Variants of an antibody Fv against the flagellar export chaperone FliS

The target was the flagellar export chaperone FliS from Bacillaceae: MIYQKTPQQITALLYEAGLNQFDQAETFLKKGNFAEANRAMQKINDITERLGAGLNYEAGIIADQLDHVYNFIADTVIEANLHKDAKRLADAKRLFQTIADAWNEALKHAPSKPAPRRQNAYEQNVFVEEQPKNTLETGK

The starting Fv, numbered sequentially along each chain, was: VH: QVQLQESGPGLVKPSQTLSLTCSFSGFSLSSSGMGVGWIRQPSGKGLEWLAHIYSDRPNNYNPSLKSRLTISKDTSKNQVSLKITSVTAADTAVYFCARFLNTISGIDSWGQGTLVTVSS VL: DIQMTQSTSSLSASVGDRVTITCRASQSILILLNWYQQKPGKAVKLLIYWADSLQSGVPSRFSGSGSGTDYTLTISSLQQEDFATYFCQQMSSRSWTFGQGTKLEIK

All structures and binding effects here were predicted rather than measured, and they could be mistaken.

The first mutant was L:D52Y + L:R94K (L: and H: mark the binder's light and heavy chains, and FliS residues have no prefix). L:D52, in CDR-L2, formed a salt bridge with the target's R94. The binder's own L:R94, in CDR-L3, formed salt bridges with D64 and D67, hydrogen-bonded to the D64 backbone and lay against H68. The pair came out behind the starting design in the prediction and was dropped. The mutant could not be placed reliably on FliS, so there were no new contacts to interpret, and neither edit could be blamed individually.

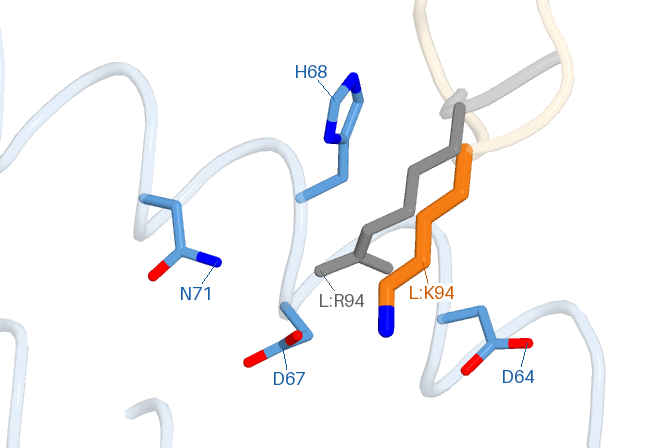
L:R94K beside D64, D67, H68 and N71, with the old side chain in gray, the new one in orange and target residues in blue. Here and below, any dashes link polar atoms that lie close in one sampled model; the description keeps to bonds found in a majority of the models.

L:L30F changed a CDR-L1 leucine that sat against V69, T98 and I99. The modelled interface improved, and this became the running best. The phenylalanine kept T98 and I99 and touched Q65 and L66 in place of V69. Elsewhere, H:S32 gained a hydrogen bond to E79 and H:T103 met R88. The larger ring probably filled this mostly nonpolar patch of helical surface more completely than leucine had.

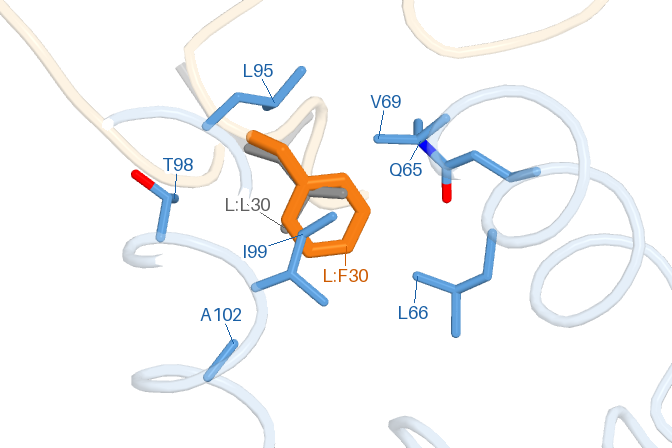
L:L30F among Q65, L66, V69, L95, T98, I99 and A102.

In CDR-H3, H:L101Y replaced a leucine that had no consistent contact with FliS. This mutant came out ahead in the prediction and was carried forward. The tyrosine rested against E79 and hydrogen-bonded to it, while the recently gained contacts of H:S32 and H:T103 disappeared. A tyrosine hydroxyl is a good partner for a carboxylate, which may have helped, but with other contacts changing too, that bond was an uncertain explanation.

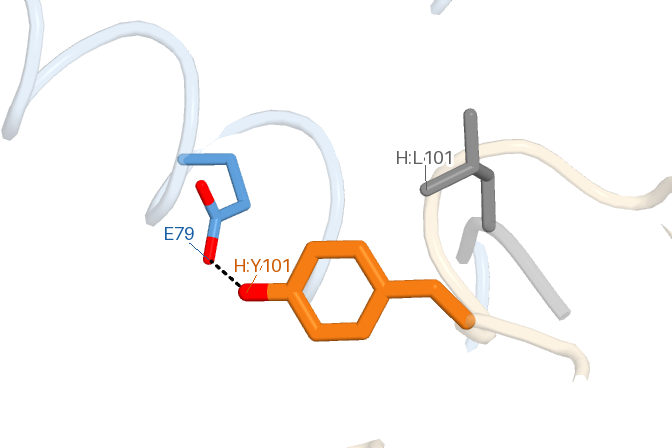
H:L101Y next to the target's E79.

One position along, H:N102D put a negative charge on a residue that leaned against F72. The prediction was essentially unchanged, so the asparagine stayed. Aspartate, being nearly the same shape, still touched F72, but H:Y101 lost its hydrogen bond and packing with E79. That this cost nothing evident suggested the E79 contact was dispensable.

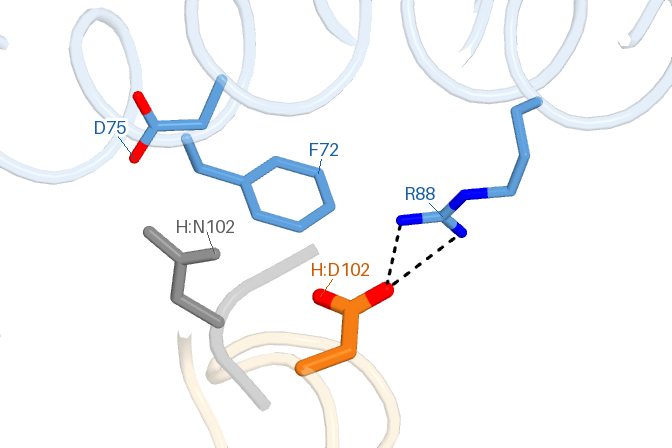
H:N102D with F72, D75 and R88 of the target.

H:Y101S then swapped the tyrosine that touched and bonded to E79 for a much shorter side chain. It came out about level with the running best, which kept its tyrosine. Serine made no lasting contact with FliS, but L:I31 now reached L95, L:Y49 hydrogen-bonded to D91, and L:S53 did the same with the target's R94. These gains may have offset the loss. Alternatively, since serine did about as well as tyrosine, the earlier benefit may have come partly from removing the leucine.

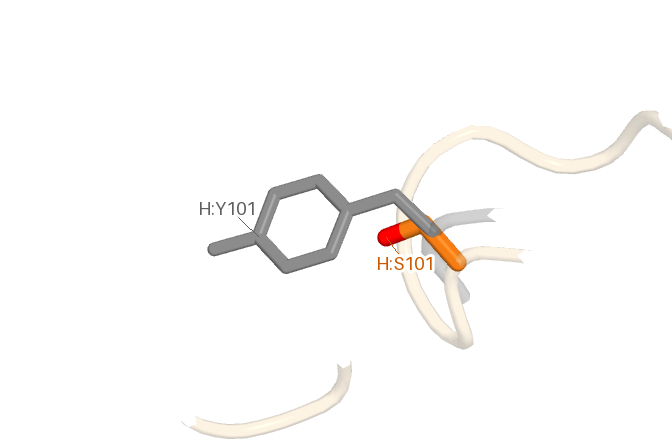
H:Y101S, with the old binder laid onto the new pose and no target residue near enough to draw.

L:F30L restored leucine where the phenylalanine lay against Q65, L66, T98 and I99. The modelled interface deteriorated, and L:F30 was retained. The leucine touched only V69 and I99, and the binder shifted on the target. The swap had now favored phenylalanine in both directions, which supported the idea that the ring's bulk helped seat CDR-L1.

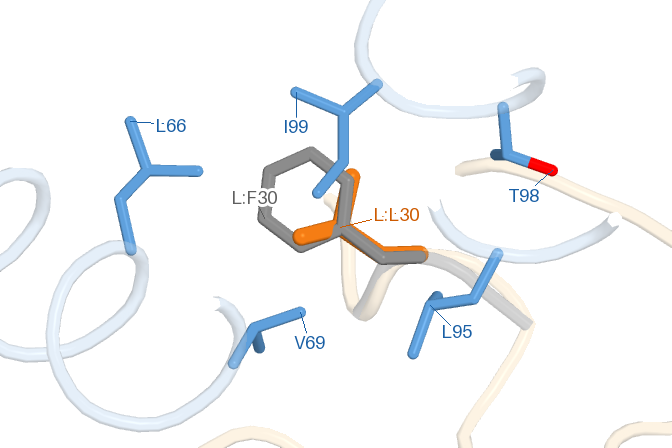
L:F30L near L66, V69, L95, T98 and I99, with the old binder laid onto the new pose.

The next mutant was L:S28R + L:W50Y. L:S28, in CDR-L1, made a backbone hydrogen bond to Q65. L:W50, in CDR-L2, was in contact with F72, D91 and L95 and had a backbone hydrogen bond to the target's R94. Together the edits came out ahead in the prediction, and both joined the running best. The backbone bonds survived, and the arginine also reached A102. The tyrosine kept F72 and D91 but gave up L95, which L:I31 picked up. The arginine's reach or a better fit of the smaller ring could have been responsible, but neither edit was made alone.

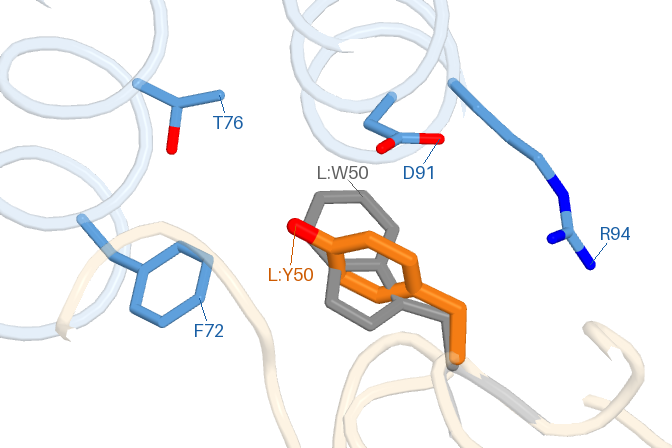
L:W50Y with the target's F72, T76, D91 and R94, the old binder laid onto the new pose.

L:I31V trimmed a methyl group from the CDR-L1 isoleucine that touched the target's R94 and L95. This made little difference to the modelled interface and was not adopted. Valine stayed against R94 but fell short of L95, so that extra bit of nonpolar contact seemed to be worth little.

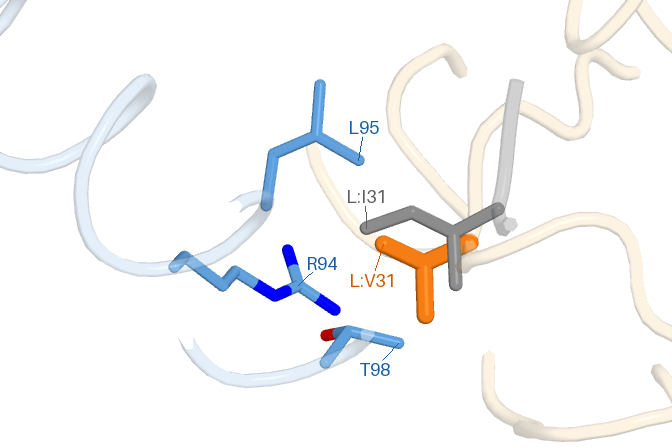
L:I31V facing the target's R94, L95 and T98.

In CDR-L3, L:S92L replaced a serine that nestled against Q65 and hydrogen-bonded to it. The mutant fell behind in the prediction and was set aside. Leucine still touched Q65, but the hydrogen bond was gone, and the disturbance spread to CDR-L1: L:R28 lost its backbone bond to Q65, L:F30 came away from Q65, and L:L32 came away from V69. Losing the hydroxyl probably mattered, and the bulkier side chain may also have crowded the glutamine.

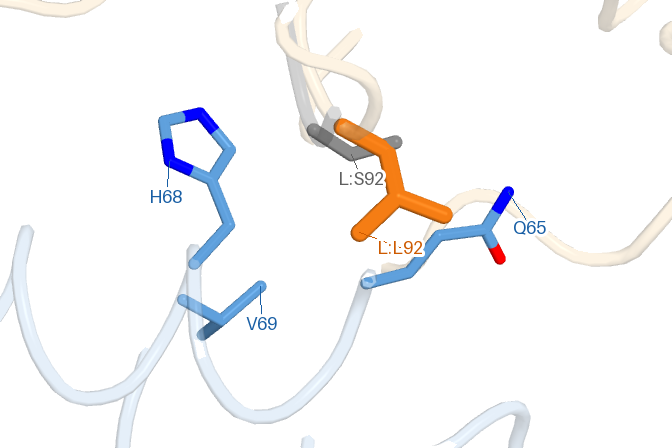
L:S92L beside Q65, H68 and V69.

L:R94Y removed the arginine that paired with D64 and D67 and rested on H68. The modelled interface held roughly steady, and the running best kept its arginine. The tyrosine preserved the H68 contact and hydrogen-bonded to D67 and N71. A positive charge was apparently not essential here, provided the side chain could cover the histidine and find polar partners nearby.

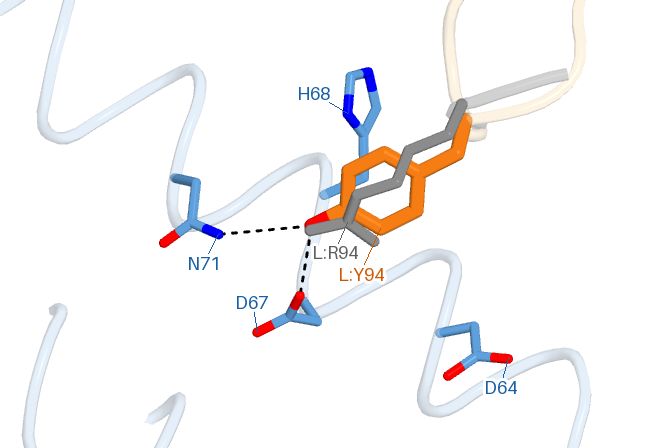
L:R94Y with D64, D67, H68 and N71.

With L:S92A, the serine that touched and bonded to Q65 lost only its hydroxyl. The modelled interface deteriorated, so serine remained. Alanine merely grazed Q65, H68 and V69. Crowding could hardly explain this result, and with both a larger and a smaller nonpolar residue behind serine, the hydrogen bond to Q65 was the likeliest thing they lacked.

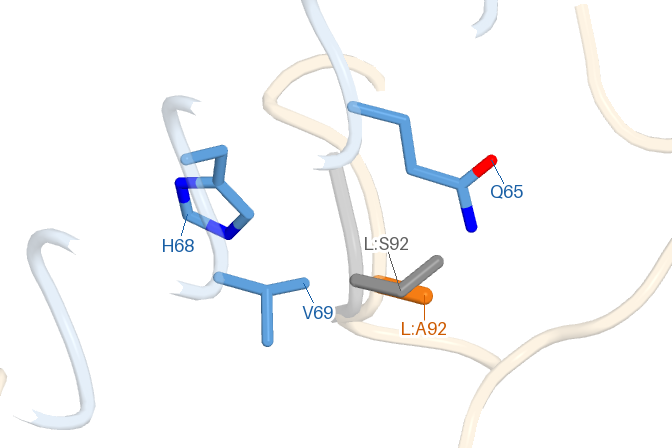
L:S92A near Q65, H68 and V69.

L:R28N shortened the residue that made a backbone bond to Q65 and extended to A102. The prediction put it on a par with the running best, and L:R28 stayed. Asparagine kept the backbone bond, while the A102 contact vanished, as did that between L:I31 and L95. The position seemed to work mainly through its backbone. That hinted, without proving it, that L:W50Y had been the more useful half of the earlier pair.

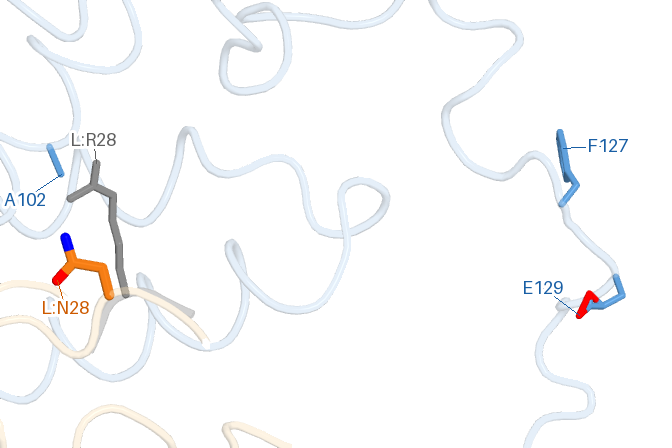
L:R28N with the target's A102, F127 and E129.

L:I29F + L:R94S changed a CDR-L1 isoleucine that only brushed Q65, along with the arginine that engaged D64, D67 and H68. This mutant came out far behind in the prediction and was discarded. The phenylalanine still hardly met Q65, and the serine held no stable contact with FliS. L:Q27 lost its hydrogen bond to Q65 and touched I61, L:R28 left A102, and L:F30 lost Q65. Serine was probably too short to stand in for arginine as tyrosine had, and the ring at L:29 may have distorted CDR-L1, but the shares of the two edits could not be separated.

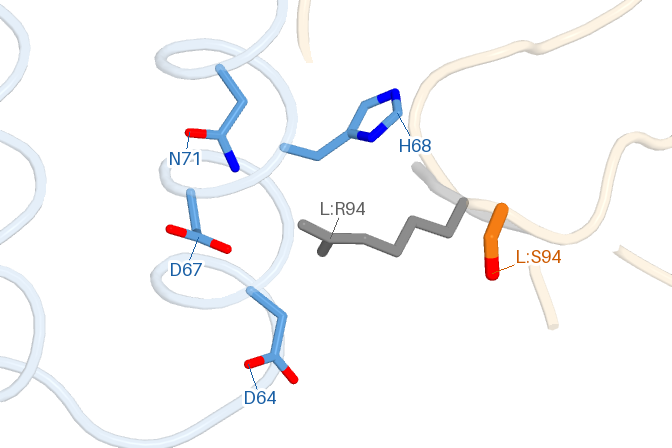
L:R94S opposite D64, D67, H68 and N71.

In CDR-H2, H:R57N replaced an arginine that formed a salt bridge with D75. There was no appreciable change in the prediction, and the edit was not kept. The asparagine found no regular partner on FliS, while H:I104 gained a contact with R88. Either the salt bridge contributed little, as is common for ion pairs exposed to water, or the new contact made up for it.

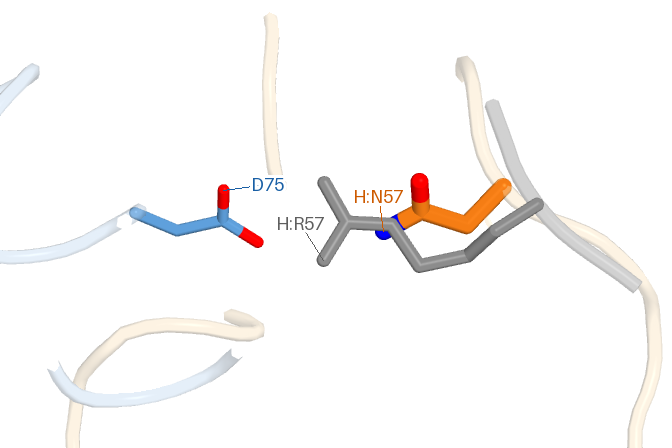
H:R57N and the target's D75.

L:I29V put a smaller branched residue in place of the isoleucine that skimmed Q65. It finished about even with the running best, which was left as it was. Valine had the same marginal contact, and H:I104 again touched R88. A side chain so similar to isoleucine presumably preserved the shape of the loop.

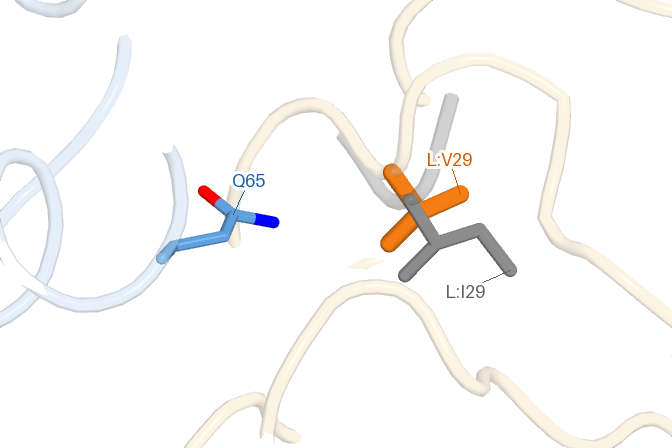
L:I29V near the target's Q65.

L:I31D introduced an acid where isoleucine lay against the target's R94 and L95. The modelled interface improved, making this the running best. The aspartate formed a salt bridge with R94, and the contacts around it rearranged. H:N102 settled against F72, and H:I104 gained backbone hydrogen bonds to T76 and R88. Meanwhile L:R28 lost A102, and L:Y50 lost F72 and its backbone bond to the target's R94. Since valine had changed little, the gain probably came from matching the arginine's charge rather than from smaller size, perhaps helped by the closer engagement of CDR-H3.

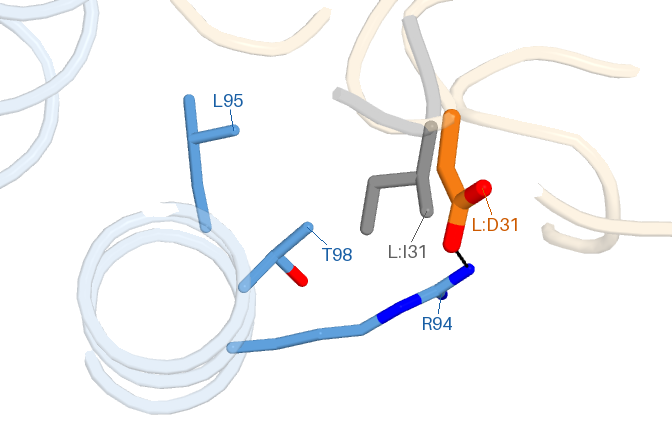
L:I31D facing the target's R94, L95 and T98.

The best design overall thus carried H:L101Y + L:S28R + L:L30F + L:I31D + L:W50Y. It came out far ahead of the start in the prediction, and its interface was modelled with confidence. Its sequence was: VH: QVQLQESGPGLVKPSQTLSLTCSFSGFSLSSSGMGVGWIRQPSGKGLEWLAHIYSDRPNNYNPSLKSRLTISKDTSKNQVSLKITSVTAADTAVYFCARFYNTISGIDSWGQGTLVTVSS VL: DIQMTQSTSSLSASVGDRVTITCRASQRIFDLLNWYQQKPGKAVKLLIYYADSLQSGVPSRFSGSGSGTDYTLTISSLQQEDFATYFCQQMSSRSWTFGQGTKLEIK

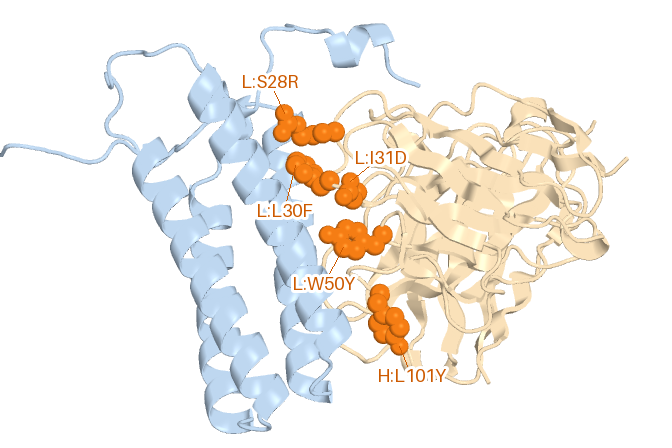
The whole final complex, with FliS in pale blue, the binder in pale orange and the side chains that differ from the start as orange spheres.

Taken together, the predictions favored a binder whose light chain gripped the FliS helices around Q65 and the target's R94. The clearest preferences were an aromatic ring at L:30 to cover Q65, L66, T98 and I99, a serine at L:92 to hydrogen-bond with Q65, and an acid at L:31 to join L:D52 in pairing with the target's R94. L:Q27 and the backbone of L:28 also bonded to Q65. At L:94, a long side chain that lay on H68 and made polar contact with D67 was favored, with arginine and tyrosine about equal.

In the final model, L:L32, L:Y50, L:M91 and H:N102 through H:I104 covered the surface around F72, T76, D91 and L95, although most of these were never varied. The predictions were tolerant of asparagine at L:28 or H:57, valine at L:29 and aspartate at H:102. At H:101 they preferred tyrosine to leucine, with serine doing about as well. They argued against returning to leucine at L:30, putting a nonpolar residue at L:92, and making either L:D52Y + L:R94K or, above all, L:I29F + L:R94S. Every disfavored mutant with interpretable contacts had lost some of its hold on Q65, which made that glutamine the contact the predictions most favored protecting.